Designing a minibinder against a TetR family transcriptional regulator

The target is a bacterial transcriptional regulator of the TetR family, and the binder is a helical protein of 89 residues. All structures and binding effects here are computed rather than measured, and they may be mistaken.

Target sequence: MGVLADTARTRLQQAAVDLFGERGFDSTTAAEIAARAGVTERTFFRHFADKREVLFDGQAVLLEALLAAIDDIPPDAPPLGTLFRAFRSVCPLLDANRPFSEPRQAVISATPALQERELAKTAALAAALAQALRARGVPDDRAAFAAQIGMAVFAHVTVDWLEKSEPGLTDRLDRAEQDLKTLL

Starting binder sequence: GREEEEELRERFRAAIREVQKLAEEGRRKEAFRLALEQAENAAEEGFPEDQINFFWRLANVLYYGLPEDVREAFAKYREYDRREERRRR

Predicted starting complex, target first:
């Protein structure tokens, strides 16, 4: 009963990923996605501004989960270390979502317009994380720097993880953090 | 006001952490159920709509990692409910 508001959203997301994989992004319409999902085109646009946005709905979940994780970290922890701890805390959610995110990533990788959208969303996440660090007292330039580096690493590690089964995401993050220290 | 909004945001993030903890422990079905419960609690307590919808979306994220029989049972529930919505129109 209480899950009803988002069942259409889930069906639309799965239908979009399936159709984009079958026909390509440009060849798939919002009407076709709605039909595959068993809803009207009006219902589609009630949930999503356009067909691109169907693939990017998870960013809000990721952001809020990261912000919740940051709230539990002592405010005097180093900025970049804070972000890596937050990234590790969301790995179980990413693991659970992999059956959706893996085919989603394949569609994005094949579609330049979606790659551009993914880069914009990554930049928006970095800006939000920088704001969270500033709220904890980190100076503006350091917050922006840490957030941009952290998100660049996180995005790279996540994409690589979705393309390969091993090693797991947490292990990849641990290695990336260690590699970052040696590049300094 | 602003003080009440900050209190709700703190509680919102604490609720997210409860779901994350279960997921961290590998308890995906329980994490999914808690996310649904958190959506109900948030609605009853008057959280902003975007925060209520967040818990529905969090449940959707966890859904993909559930055992197939659980996902199928949930999907059949959604099909039944969709038919009931059409009947009420």
């Amino acid at each position: 009963m209480g899950v009803l508001a988002d069942t259409a959203r889930t069906r639309l997301q799965q239908a979009a990923v399936d159709l984009f994989g079958e026909r390509g992004f440009d060849s798939t319409t919002a009407a076709e996605i709605a039909a595959r999902a068993g809803v009207t085109e009006r219902t589609f646009f009630r949930h999503f501004a356009d067909k691109r946005e169907v693939l990017f709905d998870g960013q809000a979940v990721l952001l809020e989960a990261l912000l919740a994780a940051i709230d539990d970290i002592p405010p005097d922890a180093p900025p970049l270390g804070t972000l890596f701890r937050a990234f590790r805390s969301v790995c179980p959610l990413l693991d659970a979502n992999r059956p959706f995110s893996e085919p989603r990533q394949a569609v994005i990788s094949a579609t330049p317009a979606l790659q551009e959208r993914e880069l914009a969303k990554t930049a928006a996440l970095a800006a939000a994380l920088a704001q969270a660090l500033r709220a904890r007292g980190v100076p503006d330039d350091r917050a922006a720097f840490a957030a941009q580096i952290g998100m660049a690493v996180f995005a790279h590690v996540t994409v690589d993880w979705l393309e390969k089964s091993e090693p797991g995401l947490t292990d990849r993050l641990d290695r990336a953090e260690q590699d970052l220290k040696t590049l300094l | 006001g602003r003080e009440e909004e900050e209190e709700l945001r703190e509680r919102f993030r604490a609720a997210i952490r409860e779901v994350q903890k279960l997921a961290e422990e590998g308890r995906r079905k329980e994490a999914f159920r808690l996310a649904l419960e958190q959506a109900e609690n948030a609605a009853e307590e008057g959280f902003p709509e975007d925060q209520i919808n967040f818990f529905w979306r969090l449940a959707n994220v966890l859904y993909y990692g559930l055992p197939e029989d659980v996902r199928e049972a949930f999907a059949k529930y959604r099909e039944y409910d969709r038919r009931e919505e059409r009947r009420r129109r």

The starting design rests mainly on its first and third helices. From the first, Arg13 and Arg17 form salt bridges with the target's Asp71 and Asp72, while Phe12 and Ile16 lie against the stretch from target Glu64 to Ala68. From the third, Arg57 pairs with target Asp57, Asn60 hydrogen bonds to target Thr10, and Tyr64 meets target Phe100. Each mutation is made in the binder and compared with the reference, the best design so far.

Binder Gln20 lies against the target's Ala65 and hydrogen bonds to its backbone. What happens on changing Gln20 to Leu? The design ranks lower. Leucine still touches Ala65 and reaches target Leu93, but it cannot make the hydrogen bond, and the salt bridge from binder Arg17 to target Asp72 also disappears. The new nonpolar contact may not cover these combined losses.

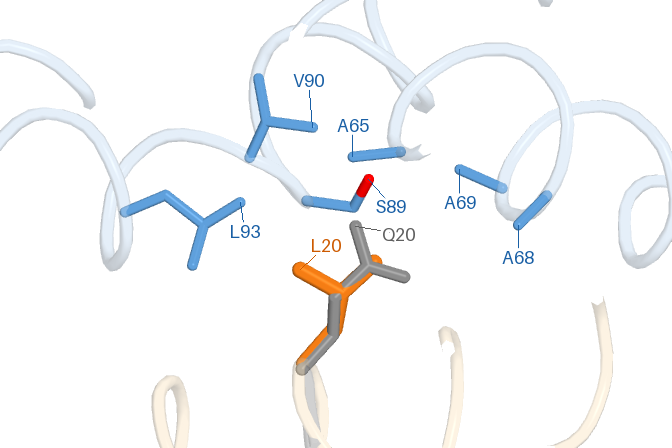
Gln20 to Leu near target Ala65 and Leu93, with the old side chain in gray, the new one in orange and target residues in blue. Throughout, dashed lines are the polar contacts of just the one model drawn; some don't hold up in repeat predictions, and the text doesn't count them.

Phe74, in the binder's fourth helix, has no consistent contact with the target. How does Phe74 to Met fare? It brings a large predicted loss, and the binder can no longer be placed reliably on the target. Interface contacts do not explain this, though the aromatic ring may support the binder's own fold.

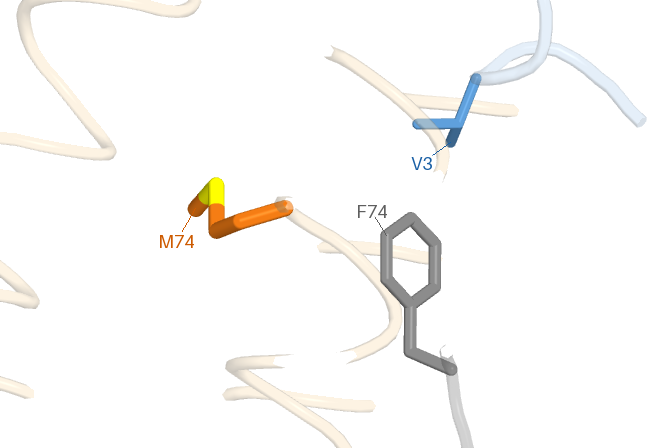
Phe74 to Met near target Val3, with the variant laid onto the earlier design's pose.

Glu40, in the binder's second helix, also makes no lasting contact. Does removing its charge, with Glu40 to Gln, matter? The rank is essentially unchanged. Glutamine only grazes the target's Met1 and Val3, so the charge seems dispensable. Binder Gln20 loses its hold on target Ala65 here too, which suggests that its hydrogen bond alone does not decide the rank.

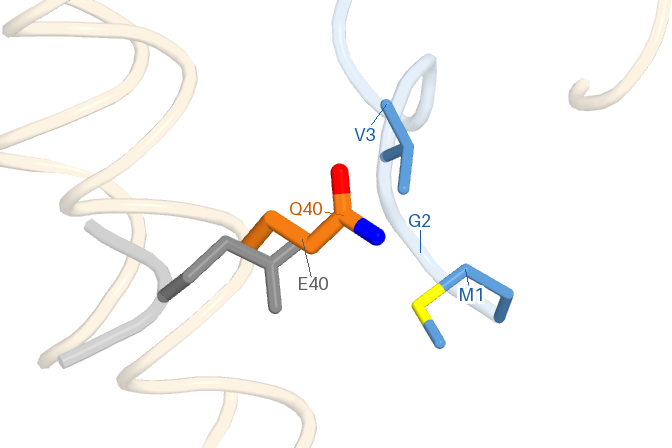
Glu40 to Gln beside target Met1, Gly2 and Val3.

Binder Arg13 lies across the target's Leu67, Ala68 and Asp71, forming a salt bridge with the last. What does Arg13 to Leu do? Predicted affinity decreases. Leucine touches the same residues but has no charge to offer the aspartate, so the salt bridge probably contributes something that packing does not replace.

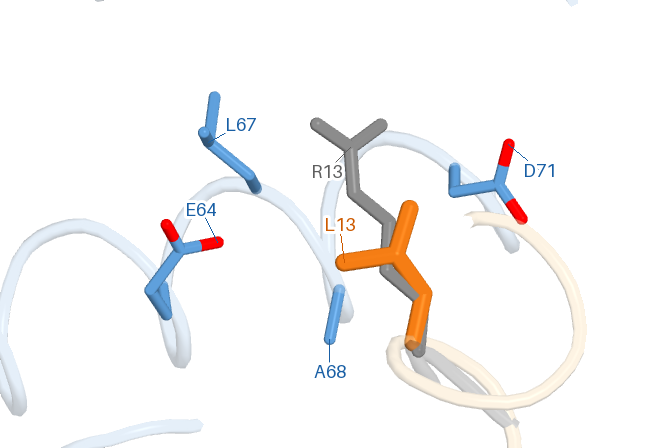
Arg13 to Leu among target Glu64, Leu67, Ala68 and Asp71.

And what of Arg13 to Ala, which puts a small side chain at that same site beside target Asp71? This design also ranks lower. Alanine scarcely reaches target Ala68 and Asp71, and the neighboring bridge from binder Arg17 to target Asp72 is lost as well. Both replacements point to a preference for a long, positively charged side chain.

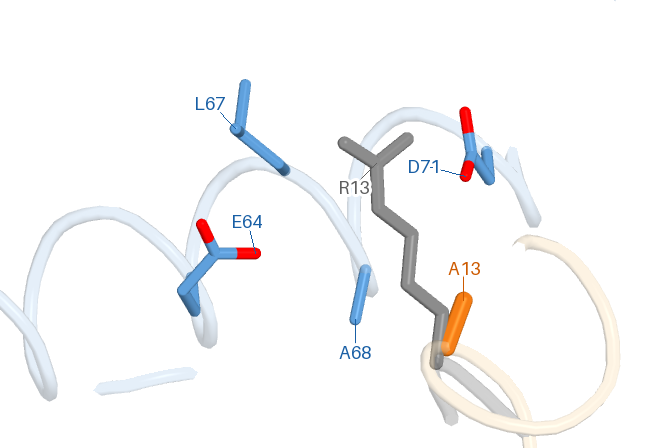
Arg13 to Ala with target Glu64, Leu67, Ala68 and Asp71.

In the binder's third helix, Leu62 rests against the target's Leu93. What follows from Leu62 to Gln, a polar residue of similar size? Predicted affinity decreases sharply, and no dependable binding arrangement emerges. An amide is likely a poor match for these nonpolar surroundings, whether at the interface or within the binder.

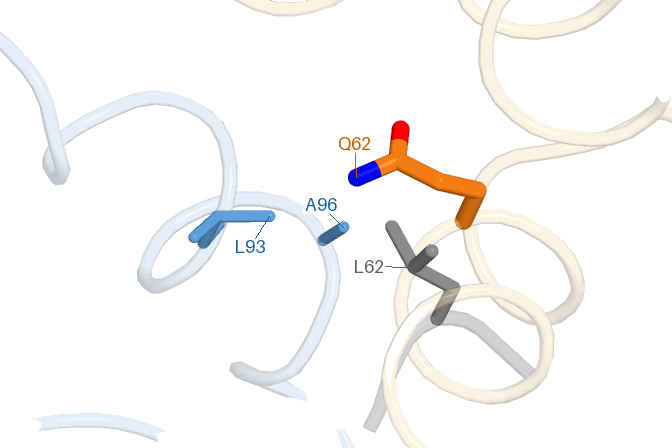
Leu62 to Gln near target Leu93 and Ala96.

Tyr77 sits in a binder loop and touches Leu4, near the target's amino terminus. Where does Tyr77 to Lys leave the design? It ranks below the reference. Lysine finds no regular partner on the target, and a flexible, charged chain presumably covers a leucine less well than an aromatic ring does.

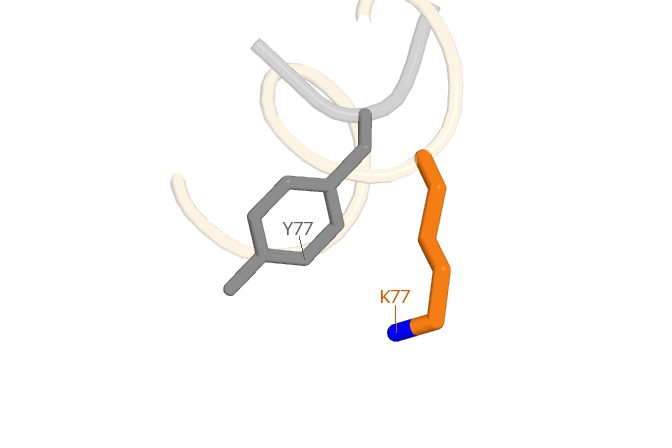
Tyr77 to Lys, with the old binder laid onto the new pose and no target residue close enough to be drawn.

Phe54, in the binder's third helix, contacts the target's Val61 and Glu64. What comes of Phe54 to Ile? The result is a predicted gain, and this design becomes the reference. Isoleucine keeps those contacts and adds target Ala60. Along the first helix, binder Ala23 now meets target Pro92, while Gln20 lets go of target Ala65. A compact branched side chain may fit this helical surface better than the ring, letting the binder settle a little differently.

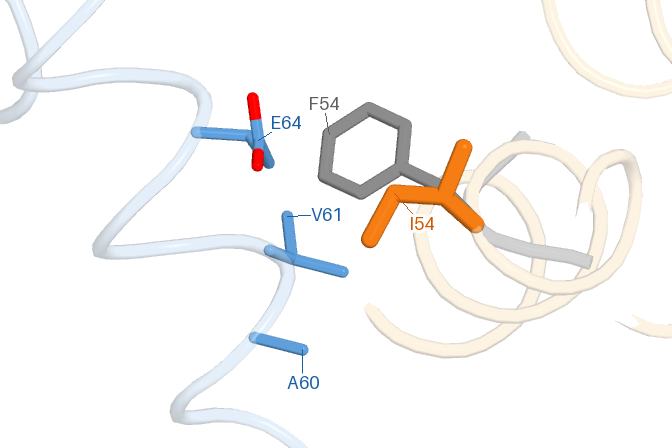
Phe54 to Ile against target Ala60, Val61 and Glu64.

In this reference, binder Tyr63 leans on the target's Thr10. How does Tyr63 to His compare? It ranks lower. Histidine leaves Thr10 and only brushes target Met1, and the binder shifts position. Gln20 regains its hydrogen bond, but binder Ala23 loses target Pro92 and binder Val61 loses the target's own Val61. The larger tyrosine ring may help set how the binder sits.

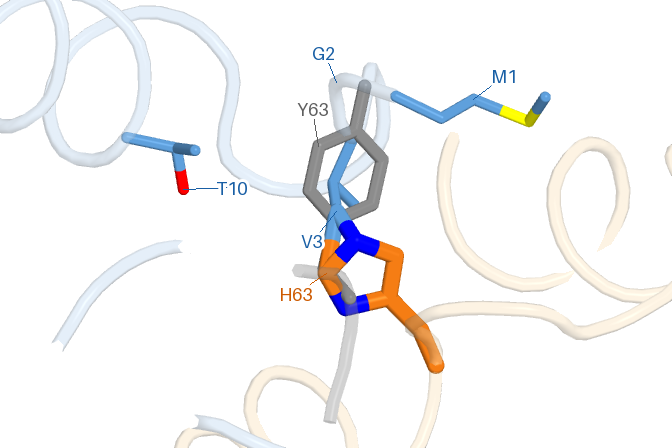
Tyr63 to His with target Met1, Val3 and Thr10.

Ala75, in the binder's fourth helix, has no stable contact with the target. What is the effect of Ala75 to Leu? Predicted affinity increases, and Leu75 joins Ile54 in the new reference. Leucine reaches target Arg11, and binder Leu58 gains contact with target Val61, although binder Tyr64 loses a hydrogen bond to the backbone of target Thr10. The longer side chain plausibly fills space that alanine leaves open, and arginine's hydrocarbon stem can suit a nonpolar neighbor.

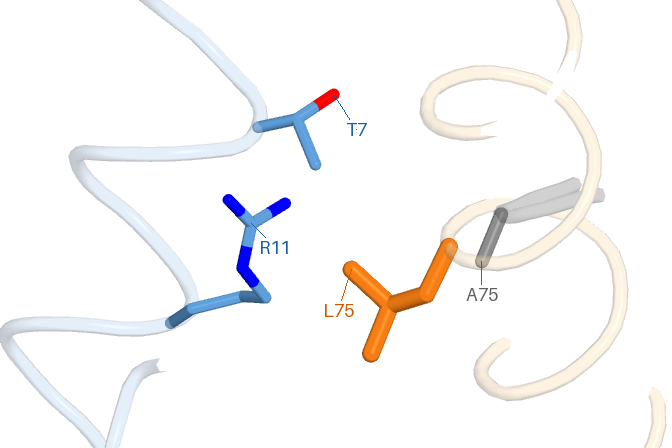
Ala75 to Leu near target Thr7 and Arg11.

Binder Glu40 still has no regular partner on the target. What about Glu40 to Leu? This one is a predicted loss. Leucine finds no partner either, and the contacts gained and lost elsewhere give no clear explanation. Since glutamine is tolerated, the position may simply prefer a polar side chain, as sites exposed to water often do.

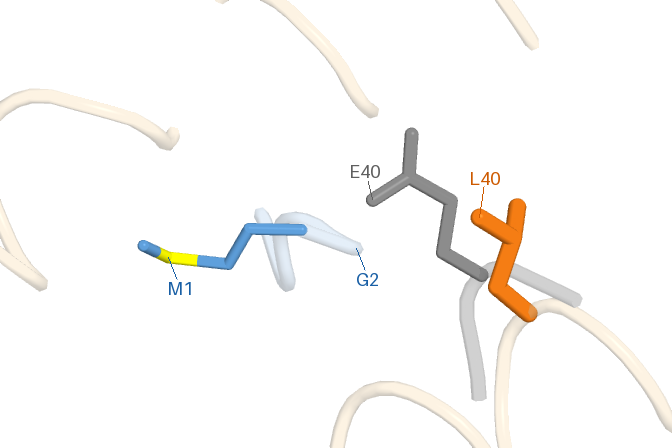
Glu40 to Leu near target Met1 and Gly2.

Binder Leu75 now lies against target Arg11. Does Leu75 to Met change the picture? The two designs rank about level, and leucine stays. Methionine touches the target's Thr7 and Thr10 instead, which suggests that a sizable nonpolar side chain matters more here than any particular partner.

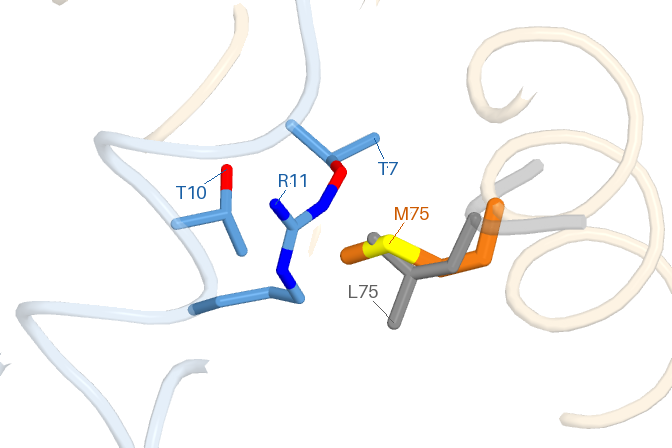
Leu75 to Met among target Thr7, Thr10 and Arg11.

Binder Leu62 remains in contact with target Leu93. What happens with Leu62 to Ala, which is nonpolar but much smaller? The design ranks far lower, and its position on the target becomes uncertain. Glutamine offers bulk and alanine offers nonpolar character, yet neither stands in for leucine, so the site appears to need both.

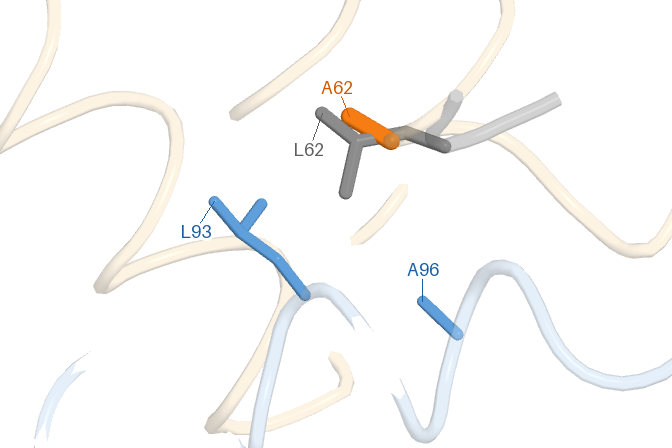
Leu62 to Ala near target Leu93 and Ala96, with the variant laid onto the earlier design's pose.

Ala23, in the binder's first helix, touches the target's Pro92. How does Ala23 to Leu turn out? It ranks higher and becomes the reference, carrying Ile54 and Leu75 with it. Leucine spreads across target Pro92, Leu93 and Ala96, and covering more of this nonpolar patch is the likely source of the predicted gain. Binder Leu62 no longer touches target Leu93, a hint that some of its value may lie inside the binder.

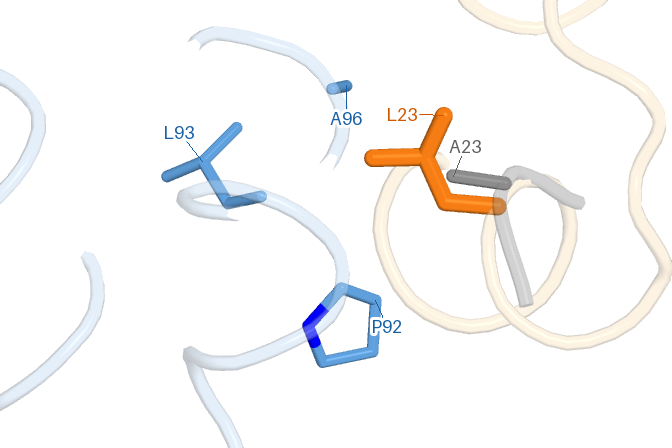
Ala23 to Leu against target Pro92, Leu93 and Ala96.

By now Trp56, in the binder's third helix, only skims the target's Asp6. What does Trp56 to Tyr bring? Predicted affinity holds steady, and tryptophan is kept. Tyrosine makes a similarly faint contact with target Gly2, so neither ring seems to contribute much at this edge.

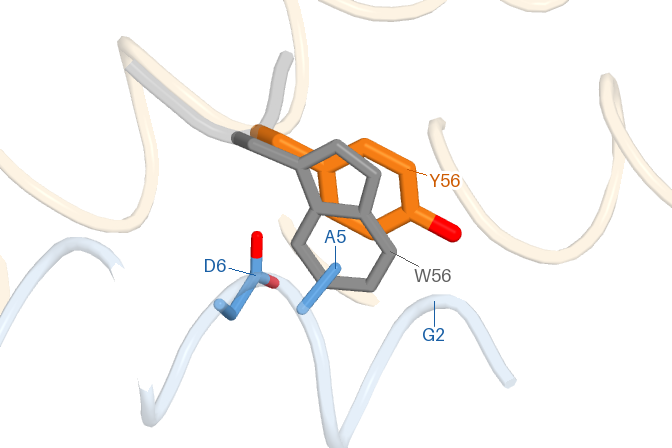
Trp56 to Tyr near target Gly2, Ala5 and Asp6.

In the current reference, binder Phe74 rests on target Thr7. What is the result of adding a hydroxyl, with Phe74 to Tyr? There is no appreciable change in rank, and phenylalanine stays. Tyrosine keeps the contact with Thr7. Set beside the methionine result, this suggests that the aromatic ring is what counts, although that comparison uses an earlier reference.

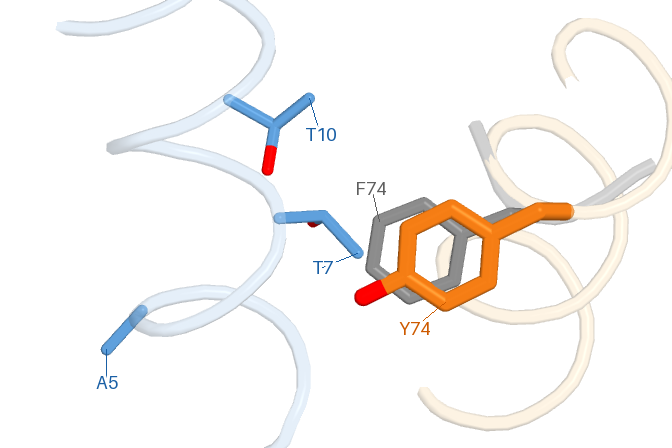
Phe74 to Tyr with target Ala5, Thr7 and Thr10.

Binder Val61 contacts the target's Val61, Leu93 and Asn97, and its backbone hydrogen bonds to Asn97. How does Val61 to Ser rank? It comes out about even, and the reference stands. Serine gives up the packing but retains the backbone hydrogen bond, while binder Arg78 picks up target Ala5. The backbone may matter more here than the side chain, though the contacts do not fully explain the tolerance.

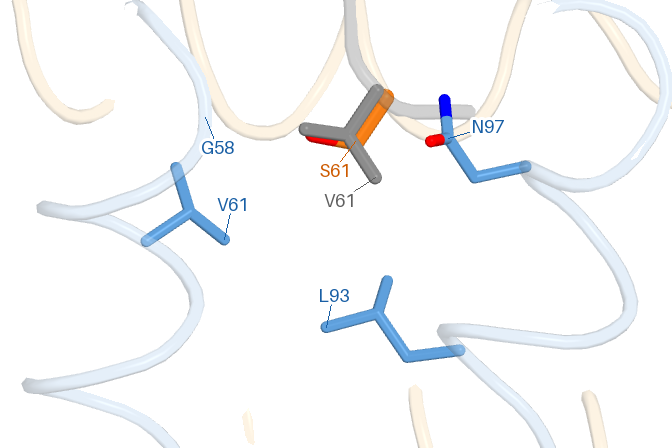
Val61 to Ser in the binder, beside target Gly58, Val61, Leu93 and Asn97.

The best design overall therefore carries Phe54 to Ile, Ala75 to Leu and Ala23 to Leu. It ranks far higher than the starting design, and its interface is predicted with confidence.

Final binder sequence: GREEEEELRERFRAAIREVQKLLEEGRRKEAFRLALEQAENAAEEGFPEDQINIFWRLANVLYYGLPEDVREAFLKYREYDRREERRRR

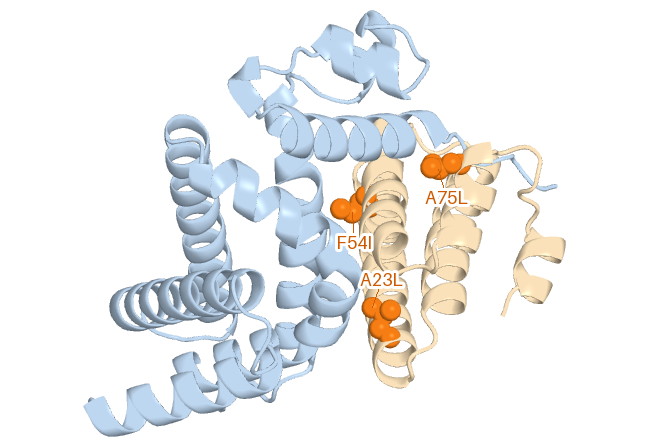
The whole final complex, with the target in pale blue, the binder in pale orange and the side chains that differ from the start as orange spheres.

So what does this target want from a binder? The predictions favor nonpolar side chains sized to their sites: leucine at binder position 23 over the target's Pro92, Leu93 and Ala96, and isoleucine at 54 against its Ala60 and Val61. They also favor leucine or methionine at 75, although Leu75 has no steady target contact in the final model, leaving its role less certain.

Around these, the predictions favor a positive charge at binder position 13, where arginine ends up pairing with target Glu64 and Asp71. The modelled interface also rests on salt bridges from binder Arg17 and Arg57 to target Asp72 and Asp57, and on hydrogen bonds from binder Asn60, Tyr64 and Gly65 to target Thr10, Gln13 and Ala96, respectively. None of those five binder positions is tested by mutation.

Elsewhere in the binder, the predictions favor keeping leucine at 62, an aromatic ring at 74, tyrosine at 63 and 77, and polar residues at 20 and 40, while 56 and 61 allow some latitude. They weigh against adding leucine indiscriminately, and most heavily against making position 62 small or polar or trading the ring at 74 for methionine.